User: The target is a DUF2799 domain-containing protein from Vibrio: MKKLLWLVLLGGCANIDMPPTGSPSAWQAFGVQQGEQGKLKITQAQMLKQDEQGLMDEQLYQAYSQGYEQGRQQYCQQSAYLLGVSGKYYLGVCDDINIWFRQDYASGRHSTAGEL

The starting antibody Fv, numbered sequentially along each chain, is: VH: QVQLVQSGAEVKKPGASVKVSCKASGYNINDNLINWMRQAPGQGLEWMGWIIPIFDLTKYADKFQGRVTFTLDTSISTAYMELSRLRSDDTAVYYCARPKGNHPVIAYWGQGTLVTVSS VL: DVVMTQSPLSLPVTLGQPASISCRSSQSLQDEYGINLLHWYLQKPGQSPQLLIYKGSYRASGVPDRFSGSGSGTDFTLKISRVEAEDVGVYYCMQDYHGPYTFGQGTKLEIK

Predicted complex (target, then binder):
């Protein structure tokens, strides 16, 4: 029931568009892309639930994790204020490395309330 | 290193317009907002508004609404402030300025442009 | 508009002595996270303003630790523990919580 509402809001049938291969480099690139978009880090358990072909293992998850951290670091270098102005959601992924990110995001939301 | 370099001093007559340029270097001009301030001789600082390049979005302080326009030429990394229908009390140093990092707090200032309005 | 009132407007100080500048706002500058959106700038003679203190009490990069900011809500203070010759100039408080953004009228610090 809860995940049905989430799927309807996202408009997709699958929660994760994972690489169709066992290639560590493909999983690292997927991690980078996910981190660069500011998405929440996927747990290995979550990935295993969707791994019908049995491809996921520790090596692929570590490749994903390394890519995700790289992408997240890049995402967190942007202006949180401008992200707030844009109206895009902020999922909190920068809070542990930048104590100002959430407050500056909120300031951006506040600066244009009713304009965008 | 981030720099904002402004155009040179100008002398204008009442009723004219002035256009001050602000060339950004050391960063992509689309990555942050640009504020405009002014300072009349011997007086304090006054915020005029901002432009957010990536959204082509402007906000003007109410007292300048209808007389000021902020524009961009991203191809030369340059912002412009145009103030029309100049009066003698528009005589001031005009500053462009931007935040440092991901804070909105203004930190990098141009060197200022003196605009003198006299008959 | 939020009115920012500084005192004193003129501050003659002997080298090595402390200095204190007050800034009072007509509305609270504290946001929903408890952060005060009040900033301090120094404009040295013939120069553009430079950021000293942001968000009430946080020292900008490269600013000596003899500068400190304190206060909350509507009442803020900038302190210089020992004034040096390079500290001469006009100090402004500035708020960016309520549009339009506003500055205090300035405090001119001079060496006696």
């Amino acid at each position: 029931m809860k995940k049905l509402l989430w799927l309807v809001l996202l408009g997709g049938c699958a929660n994760i568009d994972m690489p169709p291969t066992g290639s560590p480099s493909a999983w690292q690139a997927f991690g980078v892309q996910q981190g660069e978009q500011g998405k929440l880090k996927i747990t290995q358990a979550q990935m295993l639930k969707q791994d019908e072909q049995g491809l996921m293992d520790e090596q692929l998850y570590q490749a994903y994790s390394q890519g995700y951290e790289q992408g997240r670091q890049q995402y967190c270098q942007q202006s949180a204020y401008l992200l707030g102005v844009s109206g895009k959601y902020y999922l909190g992924v920068c809070d542990d490395i930048n104590i100002w990110f959430r407050q500056d995001y909120a300031s951006g939301r506040h600066s244009t309330a009713g304009e965008l | 290193q981030v720099q904002l370099v402004q155009s040179g001093a100008e002398v204008k007559k009442p009723g004219a317009s002035v256009k001050v340029s602000c060339k950004a270097s050391g960063y992509n001009i689309n990555d942050n907002l640009i504020n405009w301030m002014r300072q009349a001789p011997g007086q304090g600082l006054e915020w005029m508004g901002w432009i957010i390049p990536i959204f082509d979005l402007t906000k003007y302080a109410d007292k300048f609404q209808g007389r000021v326009t902020f524009t961009l030429d991203t191809s030369i990394s340059t912002a412009y402030m145009e103030l029309s229908r100049l009066r003698s009390d528009d005589t001031a140093v005009y500053y462009c300025a931007r935040p440092k990092g991901n804070h909105p707090v203004i930190a990098y200032w141009g060197q200022g442009t003196l605009v003198t309005v006299s008959s | 508009d939020v009115v920012m009132t500084q005192s004193p407007l003129s501050l003659p100080v002997t080298l090595g002595q402390p200095a204190s500048i007050s800034c009072r706002s007509s509305q609270s500058l504290q946001d929903e996270y408890g952060i005060n959106l009040l900033h301090w700038y120094l404009q040295k003679p013939g120069q553009s303003p430079q950021l000293l203190i942001y968000k009430g009490s946080y020292r900008a990069s490269g600013v000596p630790d003899r500068f400190s900011g304190s206060g909350s809500g509507t009442d803020f203070t900038l302190k210089i523990s020992r004034v040096e010759a390079e500290d001469v100039g006009v100090y402004y408080c500035m708020q960016d919580y309520h549009g339009p953004y506003t500055f205090g009228q300035g405090t001119k610090l001079e060496i006696k």

All structures and outcomes here are computed predictions, not laboratory measurements. How does heavy-chain H103W with light-chain Y58R fare?

Model: This variant underperforms badly in silico. Originally, heavy-chain H103 hydrogen-bonds to target D104 and joins light-chain Y58 against target W100. The variant has no reliable docked structure, so neither edit can be singled out.

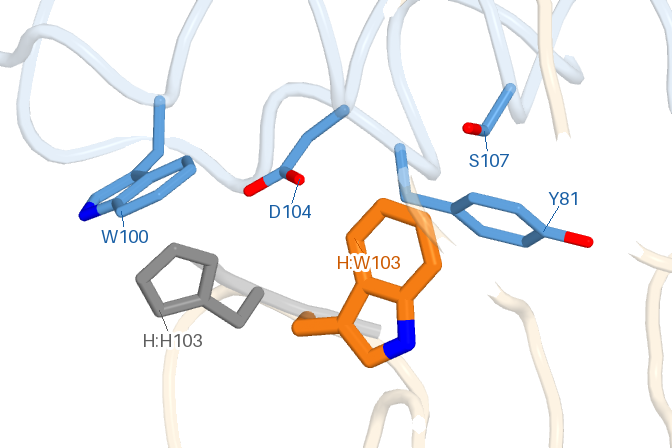
Heavy-chain H103W beside target Y81, W100, D104 and S107, with the old side chain gray, the new one orange and target residues blue. Here and below, any dashes link polar atoms that lie close in one sampled model; the discussion ignores those that don't recur across predictions.

User: What about light-chain Y33F/I35V?

Model: Predicted binding is improved, and this becomes the baseline. Light-chain F33 drops a hydroxyl, still rests on target Q103 and A106, and adds R102. The smaller valine retains target W100 and Q103. Trimming the pair may let the loop fit more closely.

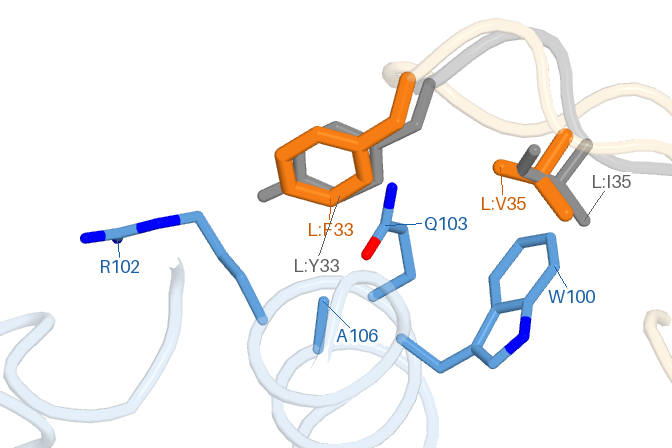
Light-chain Y33F/I35V with target W100, R102, Q103 and A106.

User: And heavy-chain D56G with light-chain Y101H?

Model: Predicted binding is essentially unchanged, so the baseline stays. Heavy-chain position 56 has no persistent contact either way. The light-chain edit loses a hydrogen bond to target Y81, suggesting that bond is dispensable here.

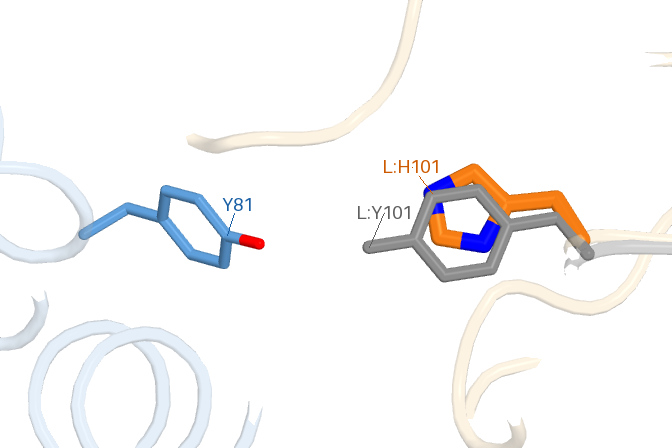
Light-chain Y101H beside target Y81.

User: What does heavy-chain K100E with light-chain G99F do?

Model: It outperforms the baseline in silico, and both edits carry forward. The phenylalanine reaches target S111, where glycine made no lasting contact. That added surface may help, though so might the heavy-chain charge reversal, despite having no steady contact.

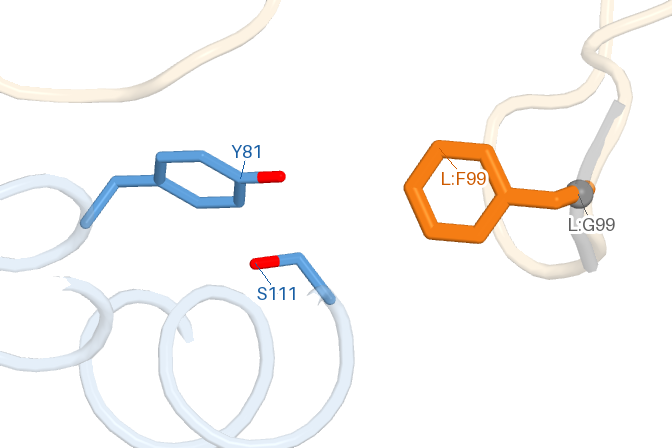
Light-chain G99F with target Y81 and S111.

User: How about heavy-chain H103G alone?

Model: It is predicted to strengthen binding and becomes the baseline. By now the histidine only grazes target D104, and glycine just brushes Y81 and D104. Next door, however, heavy-chain N102 gains hydrogen bonds with target Q78, S79 and Y81. Glycine's small size and flexibility probably let its neighbor settle into place.

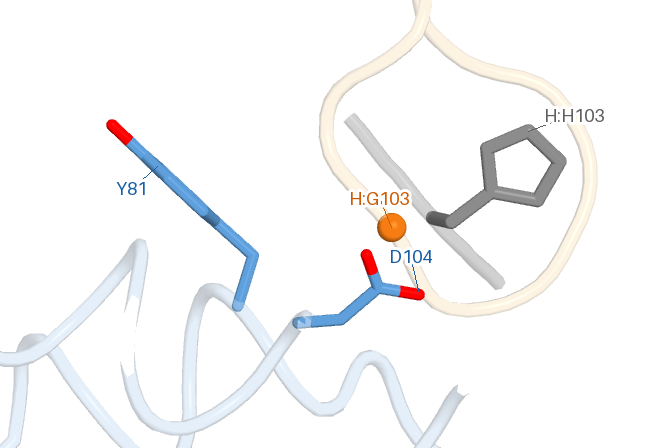
Heavy-chain H103G near target Y81 and D104.

User: What happens with heavy-chain L33Y and light-chain V35S?

Model: Predicted binding is sharply reduced. In the baseline, the leucine lies against target Y81 and L82, and the valine against W100 and Q103. The variant cannot be placed with confidence, so crowding by tyrosine and lost nonpolar contact from serine are only possibilities.

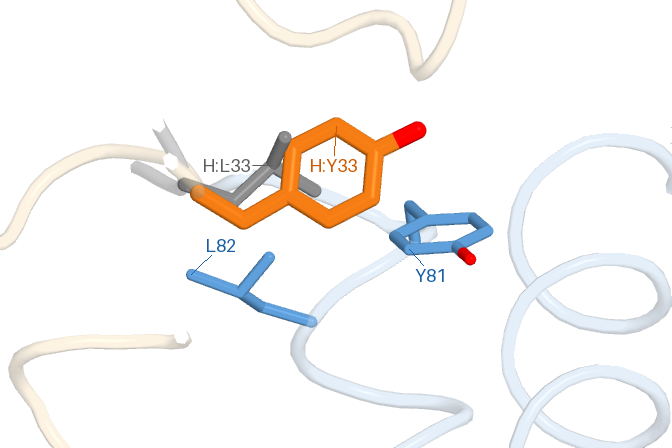
Heavy-chain L33Y with target Y81 and L82.

User: And heavy-chain G103E with light-chain Y58R?

Model: This pair is predicted to destabilize the complex severely, and no dependable binding arrangement emerges. Glutamate may bring bulk and negative charge too near target D104, while arginine may poorly replace the ring against target W100. Both variants carrying light-chain Y58R also enlarge heavy-chain position 103, so the effects remain entangled.

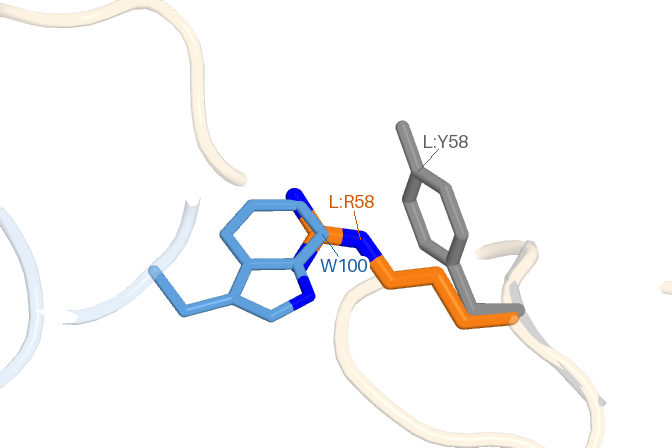
Light-chain Y58R beside target W100, laid onto the earlier design's pose.

User: What about light-chain F33S/K55F?

Model: It is a far poorer predicted binder, with no trustworthy pose. Serine removes the ring that covers target R102, Q103 and A106. Phenylalanine cannot reproduce the lysine's hydrogen bond to target Q103 or salt bridge with D104. Either loss could matter.

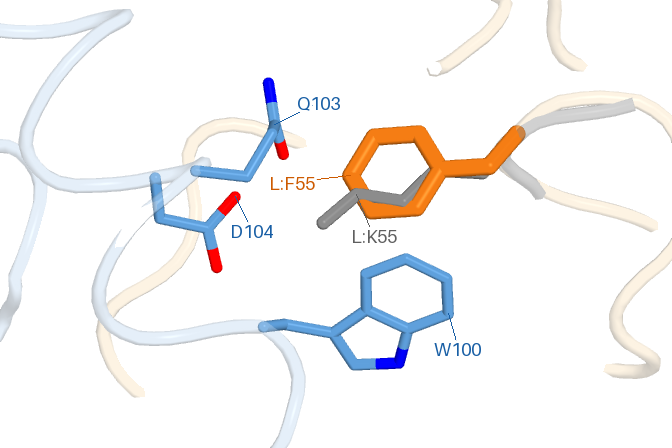
Light-chain K55F with target W100, Q103 and D104, laid onto the earlier design's pose.

User: How does heavy-chain L33I with light-chain Y58M compare?

Model: It underperforms the baseline in silico. Isoleucine branches closer to the backbone and only skims target Y81 and L82, where leucine packs well. Methionine still meets target W100. Looser heavy-chain packing is a plausible cause, though losing the aromatic ring may contribute.

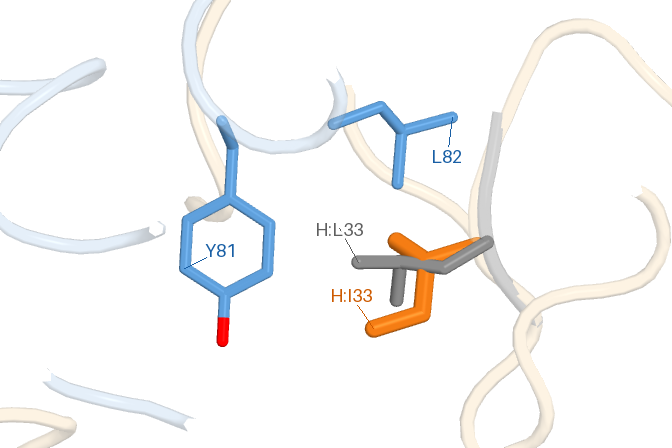
Heavy-chain L33I beside target Y81 and L82.

User: What does heavy-chain I52E do?

Model: It is predicted to weaken binding greatly. Isoleucine covers target L82 and V85, whereas glutamate keeps only V85. Heavy-chain P53 and I54 pick up target L82, but heavy-chain F55, N102 and P104 lose contacts with target V85, Q77 and D104, respectively. A charge probably suits this hydrophobic patch poorly.

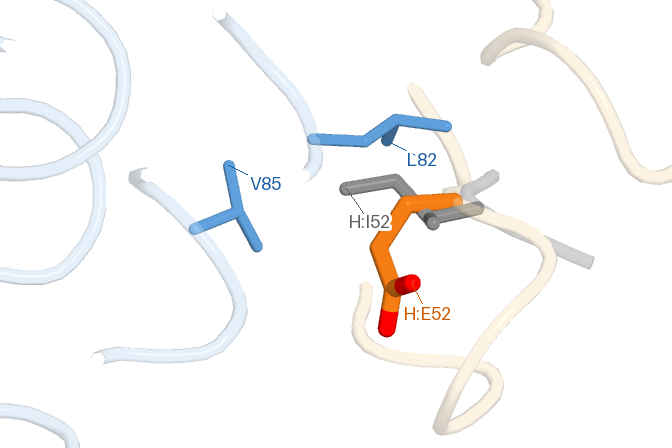
Heavy-chain I52E with target L82 and V85.

User: And heavy-chain I52F with light-chain L37T?

Model: Predicted binding is greatly reduced. Phenylalanine keeps target L82 and V85, but heavy-chain F55 loses V85. Target D104 trades packing from heavy-chain P104 for a hydrogen bond from the heavy-chain G103 backbone. Threonine gives up leucine's faint contacts with target Q103 and S107. Shape may matter alongside hydrophobicity at heavy-chain position 52, although that edit is not isolated.

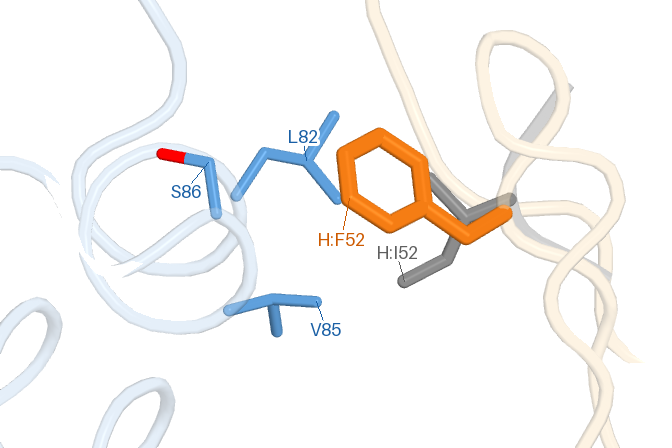
Heavy-chain I52F with target L82, V85 and S86.

User: What about heavy-chain F55W with light-chain E32H?

Model: This is a poorer predicted binder. Tryptophan covers the same target residues as phenylalanine: L82, V85 and S86. Histidine loses glutamate's hydrogen bond to target H110, although light-chain Y97 now packs there, and heavy-chain P104 leaves target D104. The missing bond or the larger ring could be responsible.

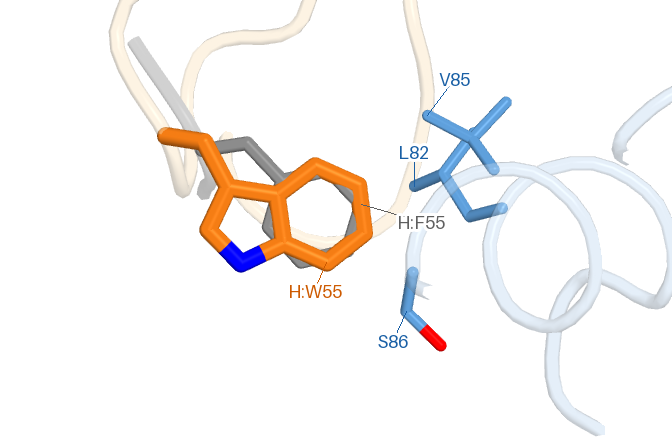
Heavy-chain F55W beside target L82, V85 and S86.

User: How does heavy-chain N32S/L33I fare?

Model: Predicted binding is reduced. Serine loses a glancing contact with target S79, while isoleucine leaves L82 and scarcely reaches Y81. Hydrogen bonds also disappear from heavy-chain N102 to target Q77 and N98, and from light-chain Y101 to target Y81. Every replacement of heavy-chain L33 accompanies a decline, suggesting leucine fits best, though each comes with another edit.

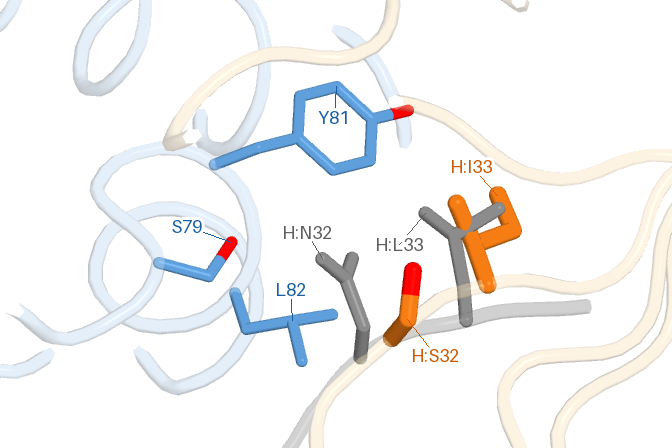
Heavy-chain N32S/L33I with target S79, Y81 and L82.

User: And heavy-chain L57F/N102D?

Model: The pair is predicted to destabilize the complex. Aspartate keeps hydrogen bonds with target S79, A80, Y81 and N98, but loses those to the backbone of C76, Q77 and Q78, probably because it lacks asparagine's donor group. It also puts negative charge near target D104, which loses contact with heavy-chain P104. Phenylalanine drops a faint contact with target T112 and may share the cost.

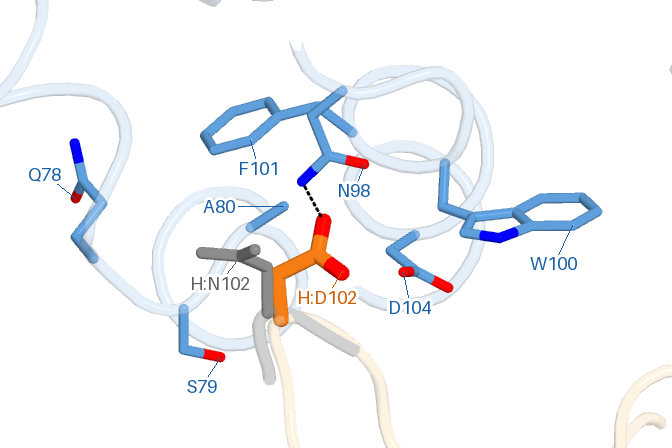
Heavy-chain N102D among target Q78, S79, A80, N98, W100, F101 and D104.

User: What happens with light-chain F33W/V35Y?

Model: It underperforms by a wide margin in silico. Tryptophan keeps target R102 and Q103 but loses A106, while tyrosine retains W100 and Q103. Light-chain E32 loses its bond to target H110, and heavy-chain P104 its contact with target D104. The combined bulk may displace the loop.

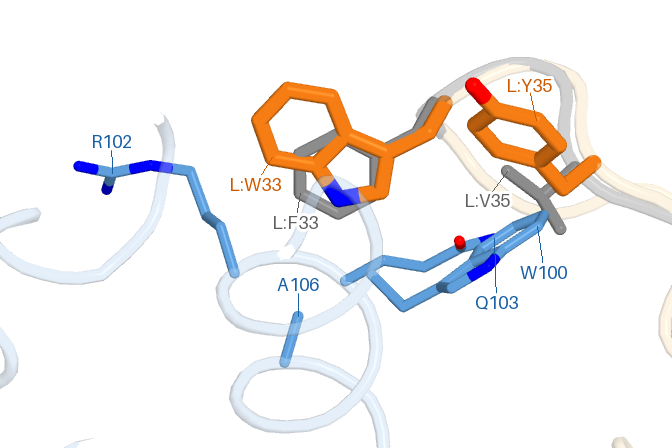
Light-chain F33W/V35Y with target W100, R102, Q103 and A106.

User: What about light-chain F33Y alone?

Model: Predicted binding is about the same, so the baseline keeps phenylalanine. Both rings cover target R102, Q103 and A106, though heavy-chain P104 loses target D104 in the variant. The hydroxyl seems unimportant, hinting that light-chain I35V drives the earlier paired gain, although the surrounding sequence now differs.

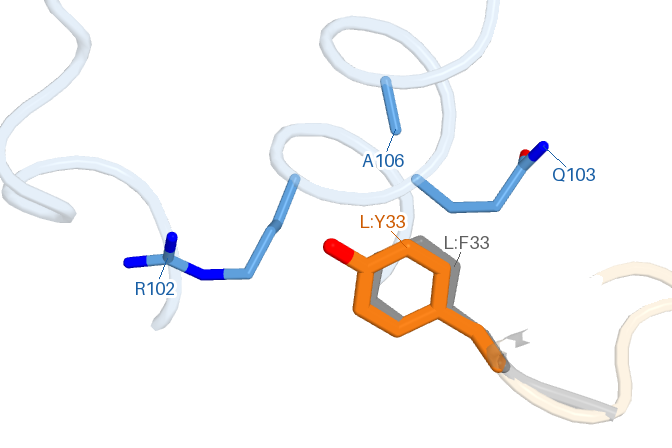
Light-chain F33Y beside target R102, Q103 and A106.

User: Which design is best overall, and what does this target want?

Model: The best carries heavy-chain K100E/H103G and light-chain Y33F/I35V/G99F: VH: QVQLVQSGAEVKKPGASVKVSCKASGYNINDNLINWMRQAPGQGLEWMGWIIPIFDLTKYADKFQGRVTFTLDTSISTAYMELSRLRSDDTAVYYCARPEGNGPVIAYWGQGTLVTVSS VL: DVVMTQSPLSLPVTLGQPASISCRSSQSLQDEFGVNLLHWYLQKPGQSPQLLIYKGSYRASGVPDRFSGSGSGTDFTLKISRVEAEDVGVYYCMQDYHFPYTFGQGTKLEIK

It is a far better predicted binder than the start, with moderate confidence in its modelled interface.

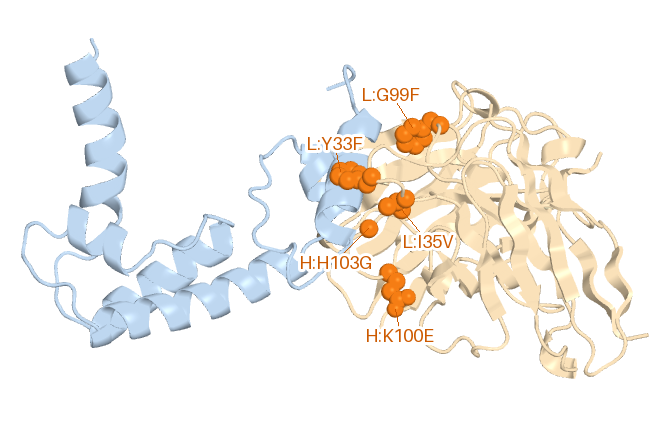
The whole final complex, with the target pale blue, the binder pale orange and side chains that differ from the start as orange spheres.

On the heavy chain, the predictions favor well-fitted hydrophobic side chains, L33, I52 and F55, over target Y81, L82 and V85. They also favor the neutral amide of heavy-chain N102 for hydrogen bonding along target C76 to Y81, with glycine beside it at position 103.

On the light chain, they favor phenylalanine or tyrosine at 33 and a compact valine at 35, against the target helix spanning W100 to A106. The best design also has light-chain K55 pairing with target D104, light-chain Y58 on target W100, light-chain E32 bonding to target H110 and light-chain F99 on target S111, though only paired edits support those choices.

The predictions argue against charge in the hydrophobic patch, acidic residues near target D104, extra bulk at heavy-chain position 103, and larger rings where smaller side chains already fit.